Substitutions in a minibinder against a bacterial VOC domain-containing protein

The target is a bacterial VOC domain-containing protein, or possibly one domain of it, with the sequence: MAVTRIVSDLSSSSLEAAQRFYTEVLGLEVVMDHGWIVTLASPTDPSSQISVMTHDAHAPVVPDVSVEVDDLDAAYEAAVQRGDTIVYPVTEEPWGVRRFFAADPDGHVINILSHRREQ

The starting minibinder is: RPLNLPYMSREEIAELLREEFGDLLESDEEAEAAADALHEEAQRLSFDHPEPDTERGRRSTREYIRRFLRRWVRENR

Folding the sequences together gives this model.
Amino acid sequence: MAVTRIVSDLSSSSLEAAQRFYTEVLGLEVVMDHGWIVTLASPTDPSSQISVMTHDAHAPVVPDVSVEVDDLDAAYEAAVQRGDTIVYPVTEEPWGVRRFFAADPDGHVINILSHRREQ
Amino acid sequence: RPLNLPYMSREEIAELLREEFGDLLESDEEAEAAADALHEEAQRLSFDHPEPDTERGRRSTREYIRRFLRRWVRENR
């Protein structure tokens, strides 16, 4: 099992104000905007990205960090074996990821996900 | 219809660029090269969120594509 990507998630009361800050201060560009979530990335390194959202459209909370893994079931079994809190159950989302949320020992909400890429 | 770049094939992206972004490109050959580059960049983006078929989402994706193309053309001509 390997982590392939980590993305910071930030909750926001105003996505418009947030994206102005990141574009004007840091030179990031909006690469995705679905109204409730905006993803901003470096124009020279797209893997340097953050997401800002007012809510999660399907989960009960906005996560603090999103972590992409290549073996979701292994991560889930490890969390269960440890007795960690599962904040959002393993769910296959309609946009093509499987994910669950777990709380770390300090209560940070970690969105753990894997992509399905069948064509 | 939705524009979900990470899940679009290179051929779908090339068709999109020829159909909707031809004002920024000088030839079909340039559109193919730009589509290869955009496809590769899109694979590096992370989308763990709904793909709503909304005007806002489609507009935002088109604006990103324009910024990408202008940058790419400047660097590759």
């Amino acid at each position: 099992m390997a982590v392939t990507r980590i993305v910071s998630d930030l909750s926001s009361s105003s996505l418009e104000a947030a994206q102005r800050f990141y574009t004007e201060v840091l030179g990031l560009e909006v690469v995705m905007d679905h109204g409730w979530i905006v993803t901003l990335a470096s124009p020279t390194d797209p893997s340097s990205q953050i997401s800002v959202m007012t809510h999660d459209a399907h989960a009960p909370v906005v996560p603090d960090v999103s972590v992409e893994v290549d073996d979701l079931d292994a991560a889930y079994e490890a969390a269960v074996q440890r007795g960690d809190t599962i904040v959002y159950p393993v769910t296959e989302e309609p946009w093509g990821v499987r994910r669950f949320f777990a709380a770390d020992p300090d209560g940070h909400v970690i969105n753990i996900l894997s992509h399905r890429r069948e064509q | 219809r939705p524009l979900n770049l990470p899940y679009m094939s290179r051929e779908e992206i090339a068709e999109l660029l020829r159909e909707e972004f031809g004002d920024l490109l000088e030839s079909d050959e340039e559109a193919e090269a730009a589509a290869d580059a955009l496809h590769e960049e899109a694979q590096r983006l992370s989308f763990d969120h709904p793909e709503p078929d909304t005007e806002r989402g489609r507009r935002s994706t088109r604006e990103y594509i324009r910024r990408f193309l202008r940058r790419w053309v400047r660097e590759n001509r």

All structures and outcomes here are computed, and none has been confirmed by experiment.

Predicted affinity for the Y64L variant goes down. Tyr64, in the binder's third helix, rests against Val31 on a target strand. With leucine there, the complex cannot be modelled reliably, so no new contacts explain the loss. Leucine seems a poor stand-in even beside a hydrophobic partner, and the starting binder remains the working design.

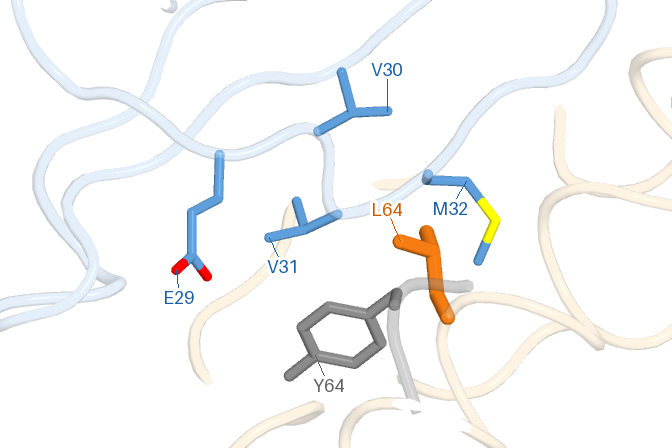
Y64L beside target Glu29, Val30, Val31 and Met32, with the old side chain in gray, the new one in orange and target residues in blue. Dashes in these pictures mark polar contacts in a single prediction; the discussion ignores those that don't recur across predictions.

The binder with F47V is predicted to roughly match the working design. Phe47, in the loop after the second helix, lies against target Met32. Valine instead meets target Arg5, Val7, Ser66 and Leu113, and its backbone hydrogen-bonds to His115. Meanwhile binder Leu45 loses its backbone bond to target Arg5, and binder His49 leaves target Trp36. The gains and losses may cancel, and Phe47 stays.

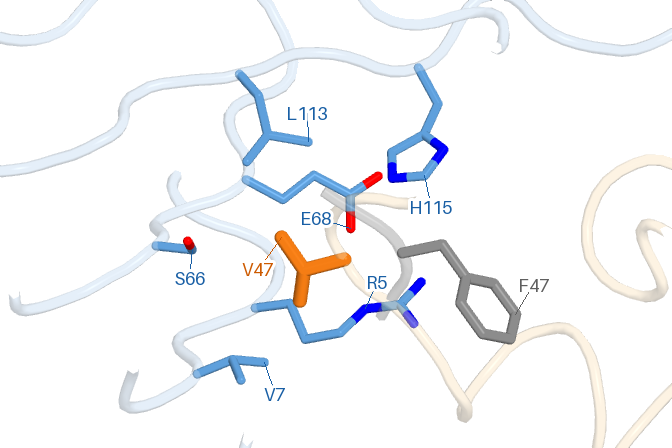
F47V near target Arg5, Val7, Ser66, Leu113 and His115, with the old binder laid onto the new pose.

With L45I and P52L present, the binder's hold on the target is expected to stay about the same. Leu45, in the second helix, touches target Val31 and makes a backbone hydrogen bond to Arg5. Isoleucine keeps Val31 and adds target Pro46, but lacks that bond. Loop position 52 only grazes target His34 as either proline or leucine. Binder Phe47 trades target Met32 for Arg5 and Glu68, and binder Tyr7 reaches target Trp95. Neither substitution is kept.

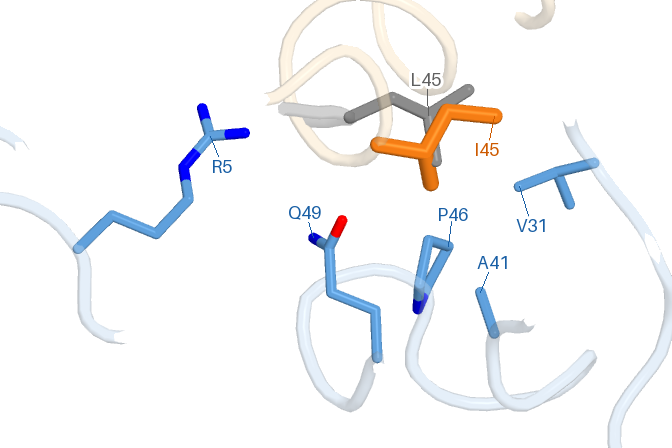
L45I among target Arg5, Val31, Ala41, Pro46 and Gln49.

Y64N is probably indistinguishable from the working design in predicted affinity. The binder shifts, and asparagine leaves target Val31 for Met32 and Asp33, hydrogen-bonding to the Asp33 backbone. Binder His49 and Ser60 gain contacts with target His34, while binder Gln43 and Ser46 lose backbone bonds to target Arg5 and Gln49, respectively. An aromatic ring is evidently not essential here. Tyrosine and asparagine both offer a polar group that leucine lacks, which might explain the pattern. Tyr64 stays.

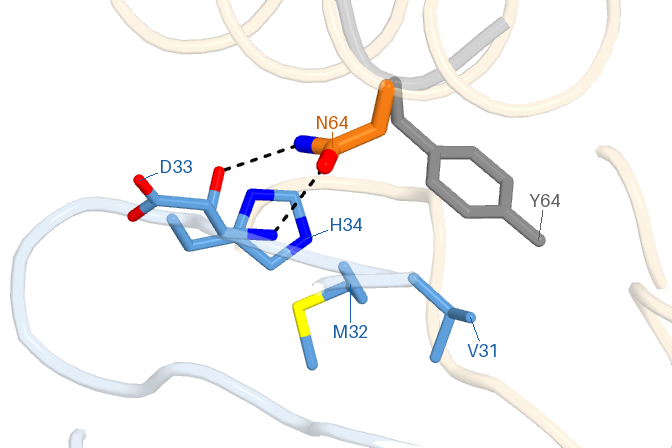
Y64N near target Val31, Met32, Asp33 and His34, with the old binder laid onto the new pose.

The modelled grip of the variant with F47L and H49W is no tighter or looser than before. Leu47 moves off target Met32 to Arg5, Val7, Ser66, Glu68 and Leu113. In the same loop, His49 sits against target Trp36 and Ile37, whereas tryptophan takes over Met32 and makes a backbone hydrogen bond to target Trp95. The loop appears to rearrange without net benefit, and the working design is unchanged.

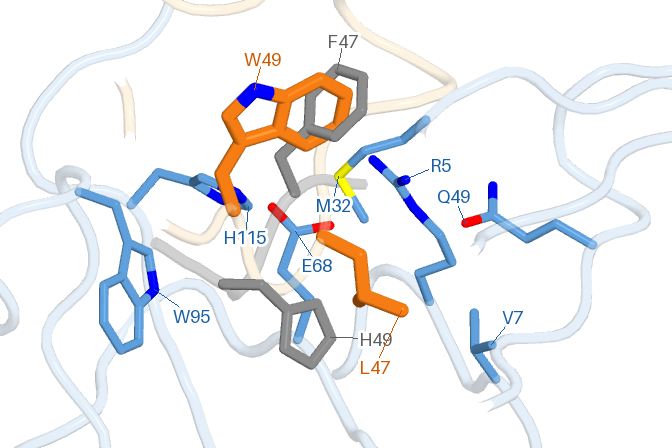
H49W and F47L among target Arg5, Val7, Met32, Gln49, Glu68, Trp95 and His115.

Variant R67W shows a loss in computed affinity. Arg67, in the third helix, forms a salt bridge with target Glu29 and a hydrogen bond to the Val30 backbone. No dependable placement emerges for the tryptophan variant. A bulky, neutral ring cannot pair with a carboxylate as arginine does, which plausibly accounts for the loss. Arg67 is retained.

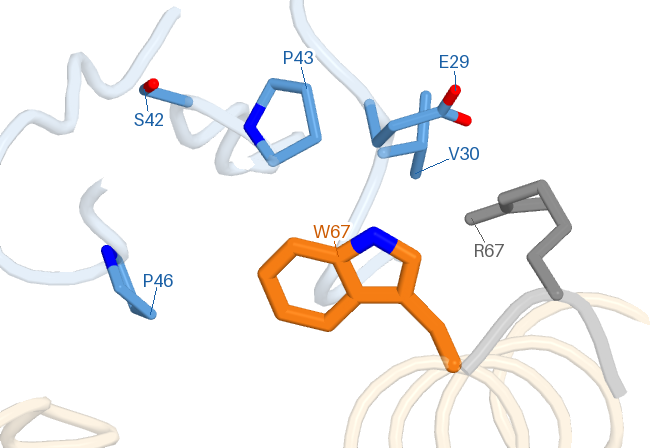
R67W beside target Glu29, Val30, Ser42, Pro43 and Pro46.

Predicted affinity for the F47W variant stays about the same. The larger ring lies against target His115 instead of Met32, and binder Glu51 picks up target His34. In this version of the loop, position 47 seems to accept hydrophobic side chains of quite different sizes by changing partners. The substitution is not carried forward.

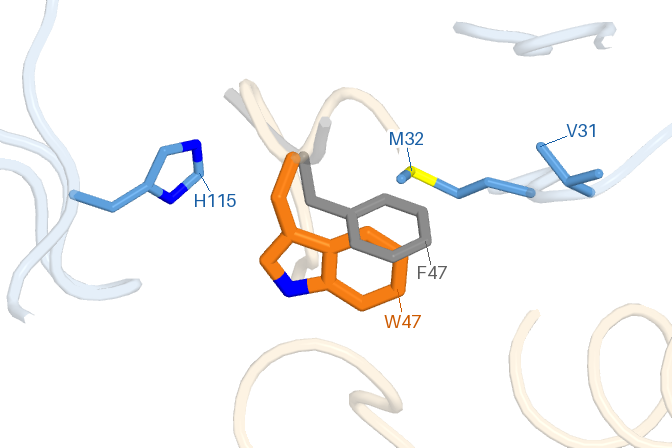
F47W near target Val31, Met32 and His115.

The binder with H49Y and P50L is predicted to outbind the working design. Tyr49 keeps the histidine's contacts with target Trp36 and Ile37, extends to Met53, Asp56 and Trp95, and hydrogen-bonds to Asp56, Arg99 and Asn111. Leu50 keeps the proline's contact with target Trp95 and adds Met32. Binder Glu51 gains a backbone bond to target His34, although binder Asp48 loses its bond to target Asn111 and comes near the like-charged Glu68. Tyrosine plausibly suits this mixed site, with a ring for the hydrophobic residues and a hydroxyl for the polar ones. The share due to each substitution is unknown, and both enter the working design.

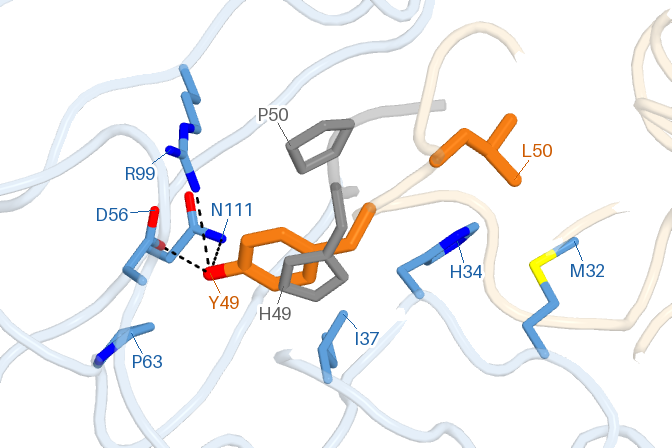
H49Y and P50L among target Met32, His34, Ile37, Asp56, Arg99 and Asn111.

With S46G and G57Y present, the binder's hold is expected to tighten. Loop residue Ser46 touches target Gln49 and bonds to it through the backbone. Glycine only brushes target Arg5, His115 and Arg117, and binder Leu45 now supplies a backbone bond to Gln49. In the third helix, Gly57 scarcely reaches target Asp33, while tyrosine covers Met32 and His34. Binder Tyr49 and Leu50 give up target Met53 and Met32, respectively. Glycine may let the loop settle while the new ring fills vacant space, though the effects cannot be separated. Both are carried forward.

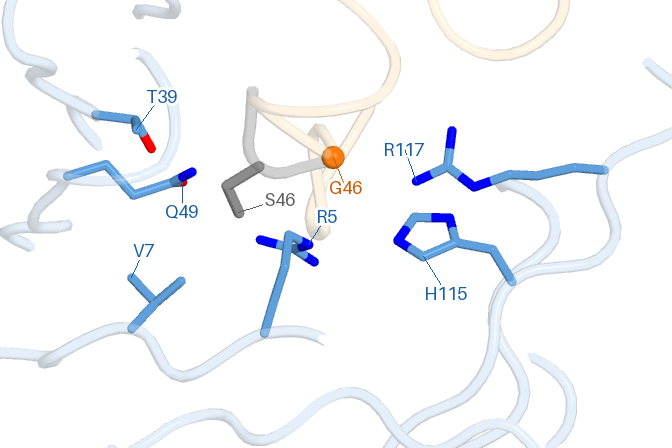
S46G near target Arg5, Val7, Thr39, Gln49, His115 and Arg117.

The variant with L45V and R71F is probably looser than the working design, going by the prediction. Val45 keeps the backbone bonds to target Arg5 and Gln49 and the contact with Val31, but loses Pro46. Arg71, in the third helix, forms a salt bridge with target Glu29 and leans on Pro43. Phenylalanine gives up both for target Thr44. The lost charge pair, the shorter side chain at 45, or both could be responsible. Neither substitution is kept.

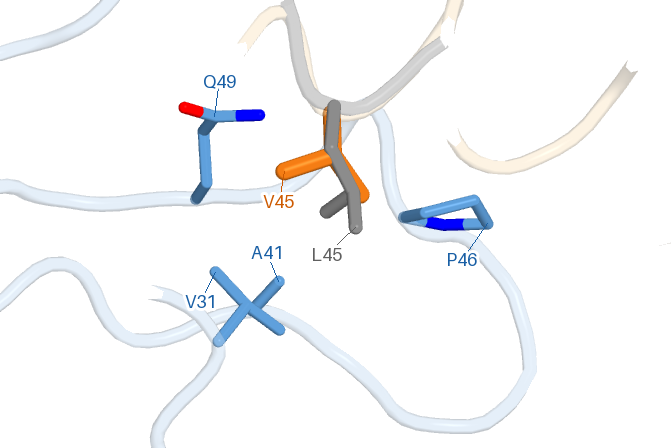
L45V among target Val31, Ala41, Pro46 and Gln49.

The P6F variant's modelled grip is tighter than before. Pro6, in the binder's N-terminal loop, only grazes target Arg117, and phenylalanine has no consistent partner in this model. Binder Phe47, however, gains target Trp95 and His115, including a backbone bond to His115. Binder Asp48 is no longer close to target Glu68, while it and binder Tyr7 lose hydrogen bonds to His115. The benefit may be indirect, since the new ring's own contacts do not explain it. Phe6 joins the working design.

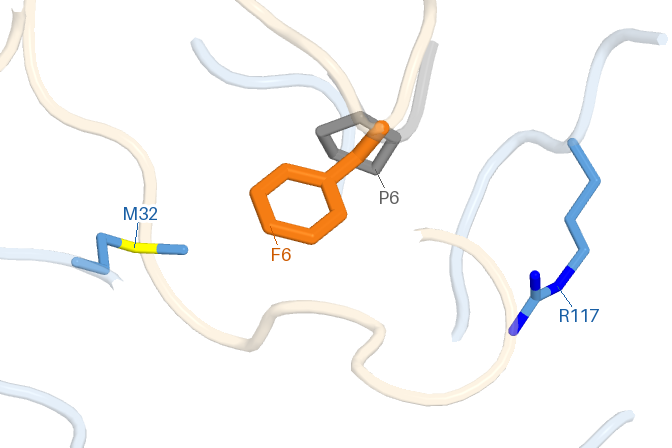
P6F with target Met32 and Arg117.

Variant E41D shows essentially no change in computed affinity. Glu41, in the second helix, touches target Pro46, and aspartate does the same. Shortening the side chain while keeping its negative charge appears to matter little, so Glu41 stays.

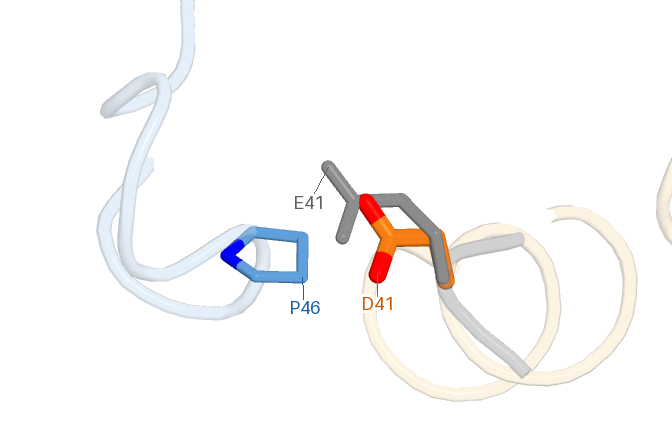
E41D beside target Pro46.

Predicted affinity for the E41Y variant goes up. Tyrosine keeps the contact with target Pro46, adds Pro43 and hydrogen-bonds to the Ser42 backbone, while binder Arg67 loses its contact with target Glu29. Aromatic rings stack well against proline, so this target loop probably suits tyrosine better than either acidic residue. Tyr41 is carried forward.

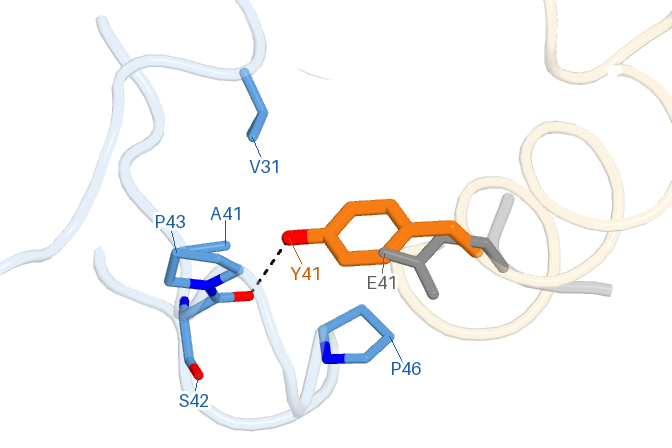
E41Y among target Val31, Ala41, Ser42, Pro43 and Pro46.

The binder with F47L and T54D is predicted to underperform the working design. Phe47 now sits against target Met32, Trp95 and His115, with a backbone bond to His115, whereas leucine makes only glancing contacts. Loop residue Thr54 has no regular partner, and aspartate there hydrogen-bonds to target His34. Binder Tyr57 gains a backbone bond to target Asp33 as binder Ser60 loses its bond to that residue. Binder Phe6, which lies against target Met32 in the working design's current model, moves to His115. The new bonds apparently do not offset the losses, and neither substitution is kept.

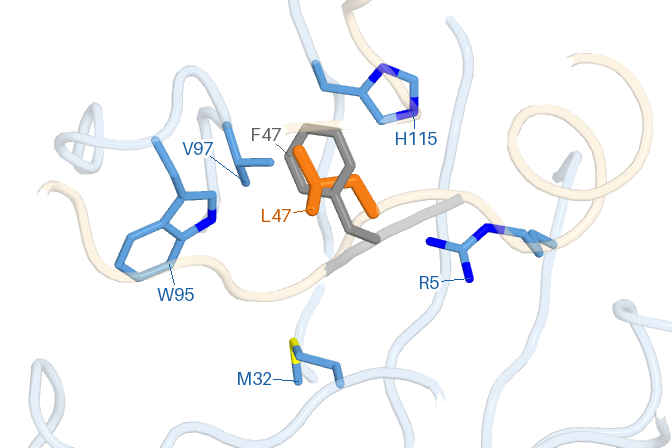
F47L near target Arg5, Met32, Trp95, Val97 and His115.

With F47L and D48Q present, the binder's hold is expected to loosen. Leu47 keeps target Met32 and the backbone bond to His115 and adds Thr39, but loses the ring's packing against Trp95 and His115. Its loop neighbor Asp48 forms a salt bridge with target Arg5. Glutamine replaces that with hydrogen bonds to target Ser66 and Asn111, keeping the Leu113 contact and the backbone bond to Trp95. Losing the ring, the charge or both may explain the result. The working design is unchanged.

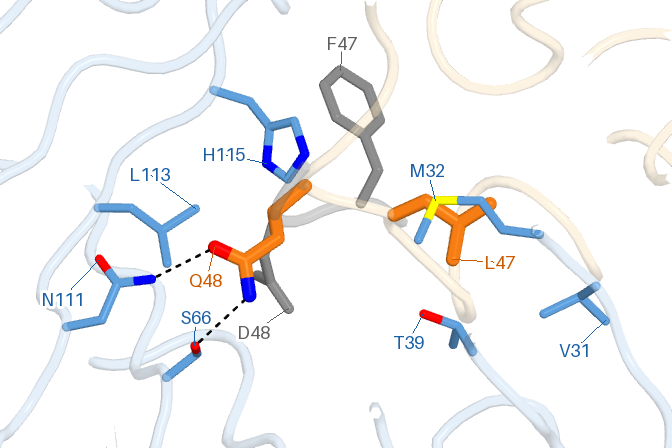
D48Q and F47L among target Val31, Met32, Thr39, Ser66, Asn111, Leu113 and His115.

F47L alone is probably looser than the working design in the prediction. Leucine leaves target Met32 and Trp95, loses the backbone bond to His115, and only skims Arg5, Val97 and His115. Binder Phe6 again moves from target Met32 to His115, and binder Asp48 leaves target Ser66. F47L is thus enough to cause a loss, so the paired variants cannot establish that T54D or D48Q is harmful. Position 47 is tolerant in the starting binder, and its ring seems to matter once it also engages Trp95 and His115. Phe47 stays.

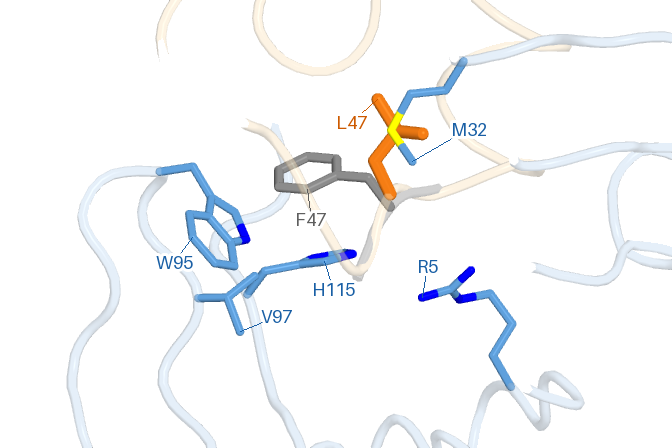
F47L on its own, near target Arg5, Met32, Trp95, Val97 and His115.

The best design overall carries P6F, E41Y, S46G, H49Y, P50L and G57Y. It has a confidently modelled interface and is predicted to bind far better than the starting binder. Its sequence is: RPLNLFYMSREEIAELLREEFGDLLESDEEAEAAADALHEYAQRLGFDYLEPDTERYRRSTREYIRRFLRRWVRENR

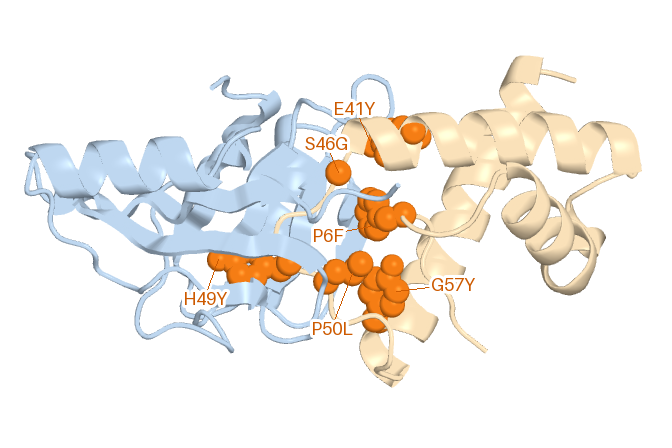
The whole final complex, with the target in pale blue, the binder in pale orange and the side chains that differ from the start as orange spheres.

Against this target, the predictions favor a binder loop that combines aromatic packing with polar contacts. Phenylalanine at 47 lies against target Met32, Trp95 and His115, and aspartate at 48 pairs with target Arg5. Tyrosine at 49 meets target Trp36, Ile37 and Trp95 while hydrogen-bonding to Asp56 and Arg99, with leucine at 50 also against Trp95. Glycine at 46 and tyrosine at 57, the latter against target His34, are favored as a pair, and phenylalanine at 6 helps, perhaps indirectly.

On the helices, the predictions favor tyrosine at 41 against target Pro43 and Pro46, with leucine retained at 45 and tyrosine at 64 beside target Val31. Arginines at 56, 67 and 71 complement the target's acidic strand, bonding to Asp33, the Val30 backbone and Glu29, respectively. The changes to avoid are leucine at 64, tryptophan at 67, valine at 45 together with phenylalanine at 71, and leucine at 47 once the surrounding substitutions are in place.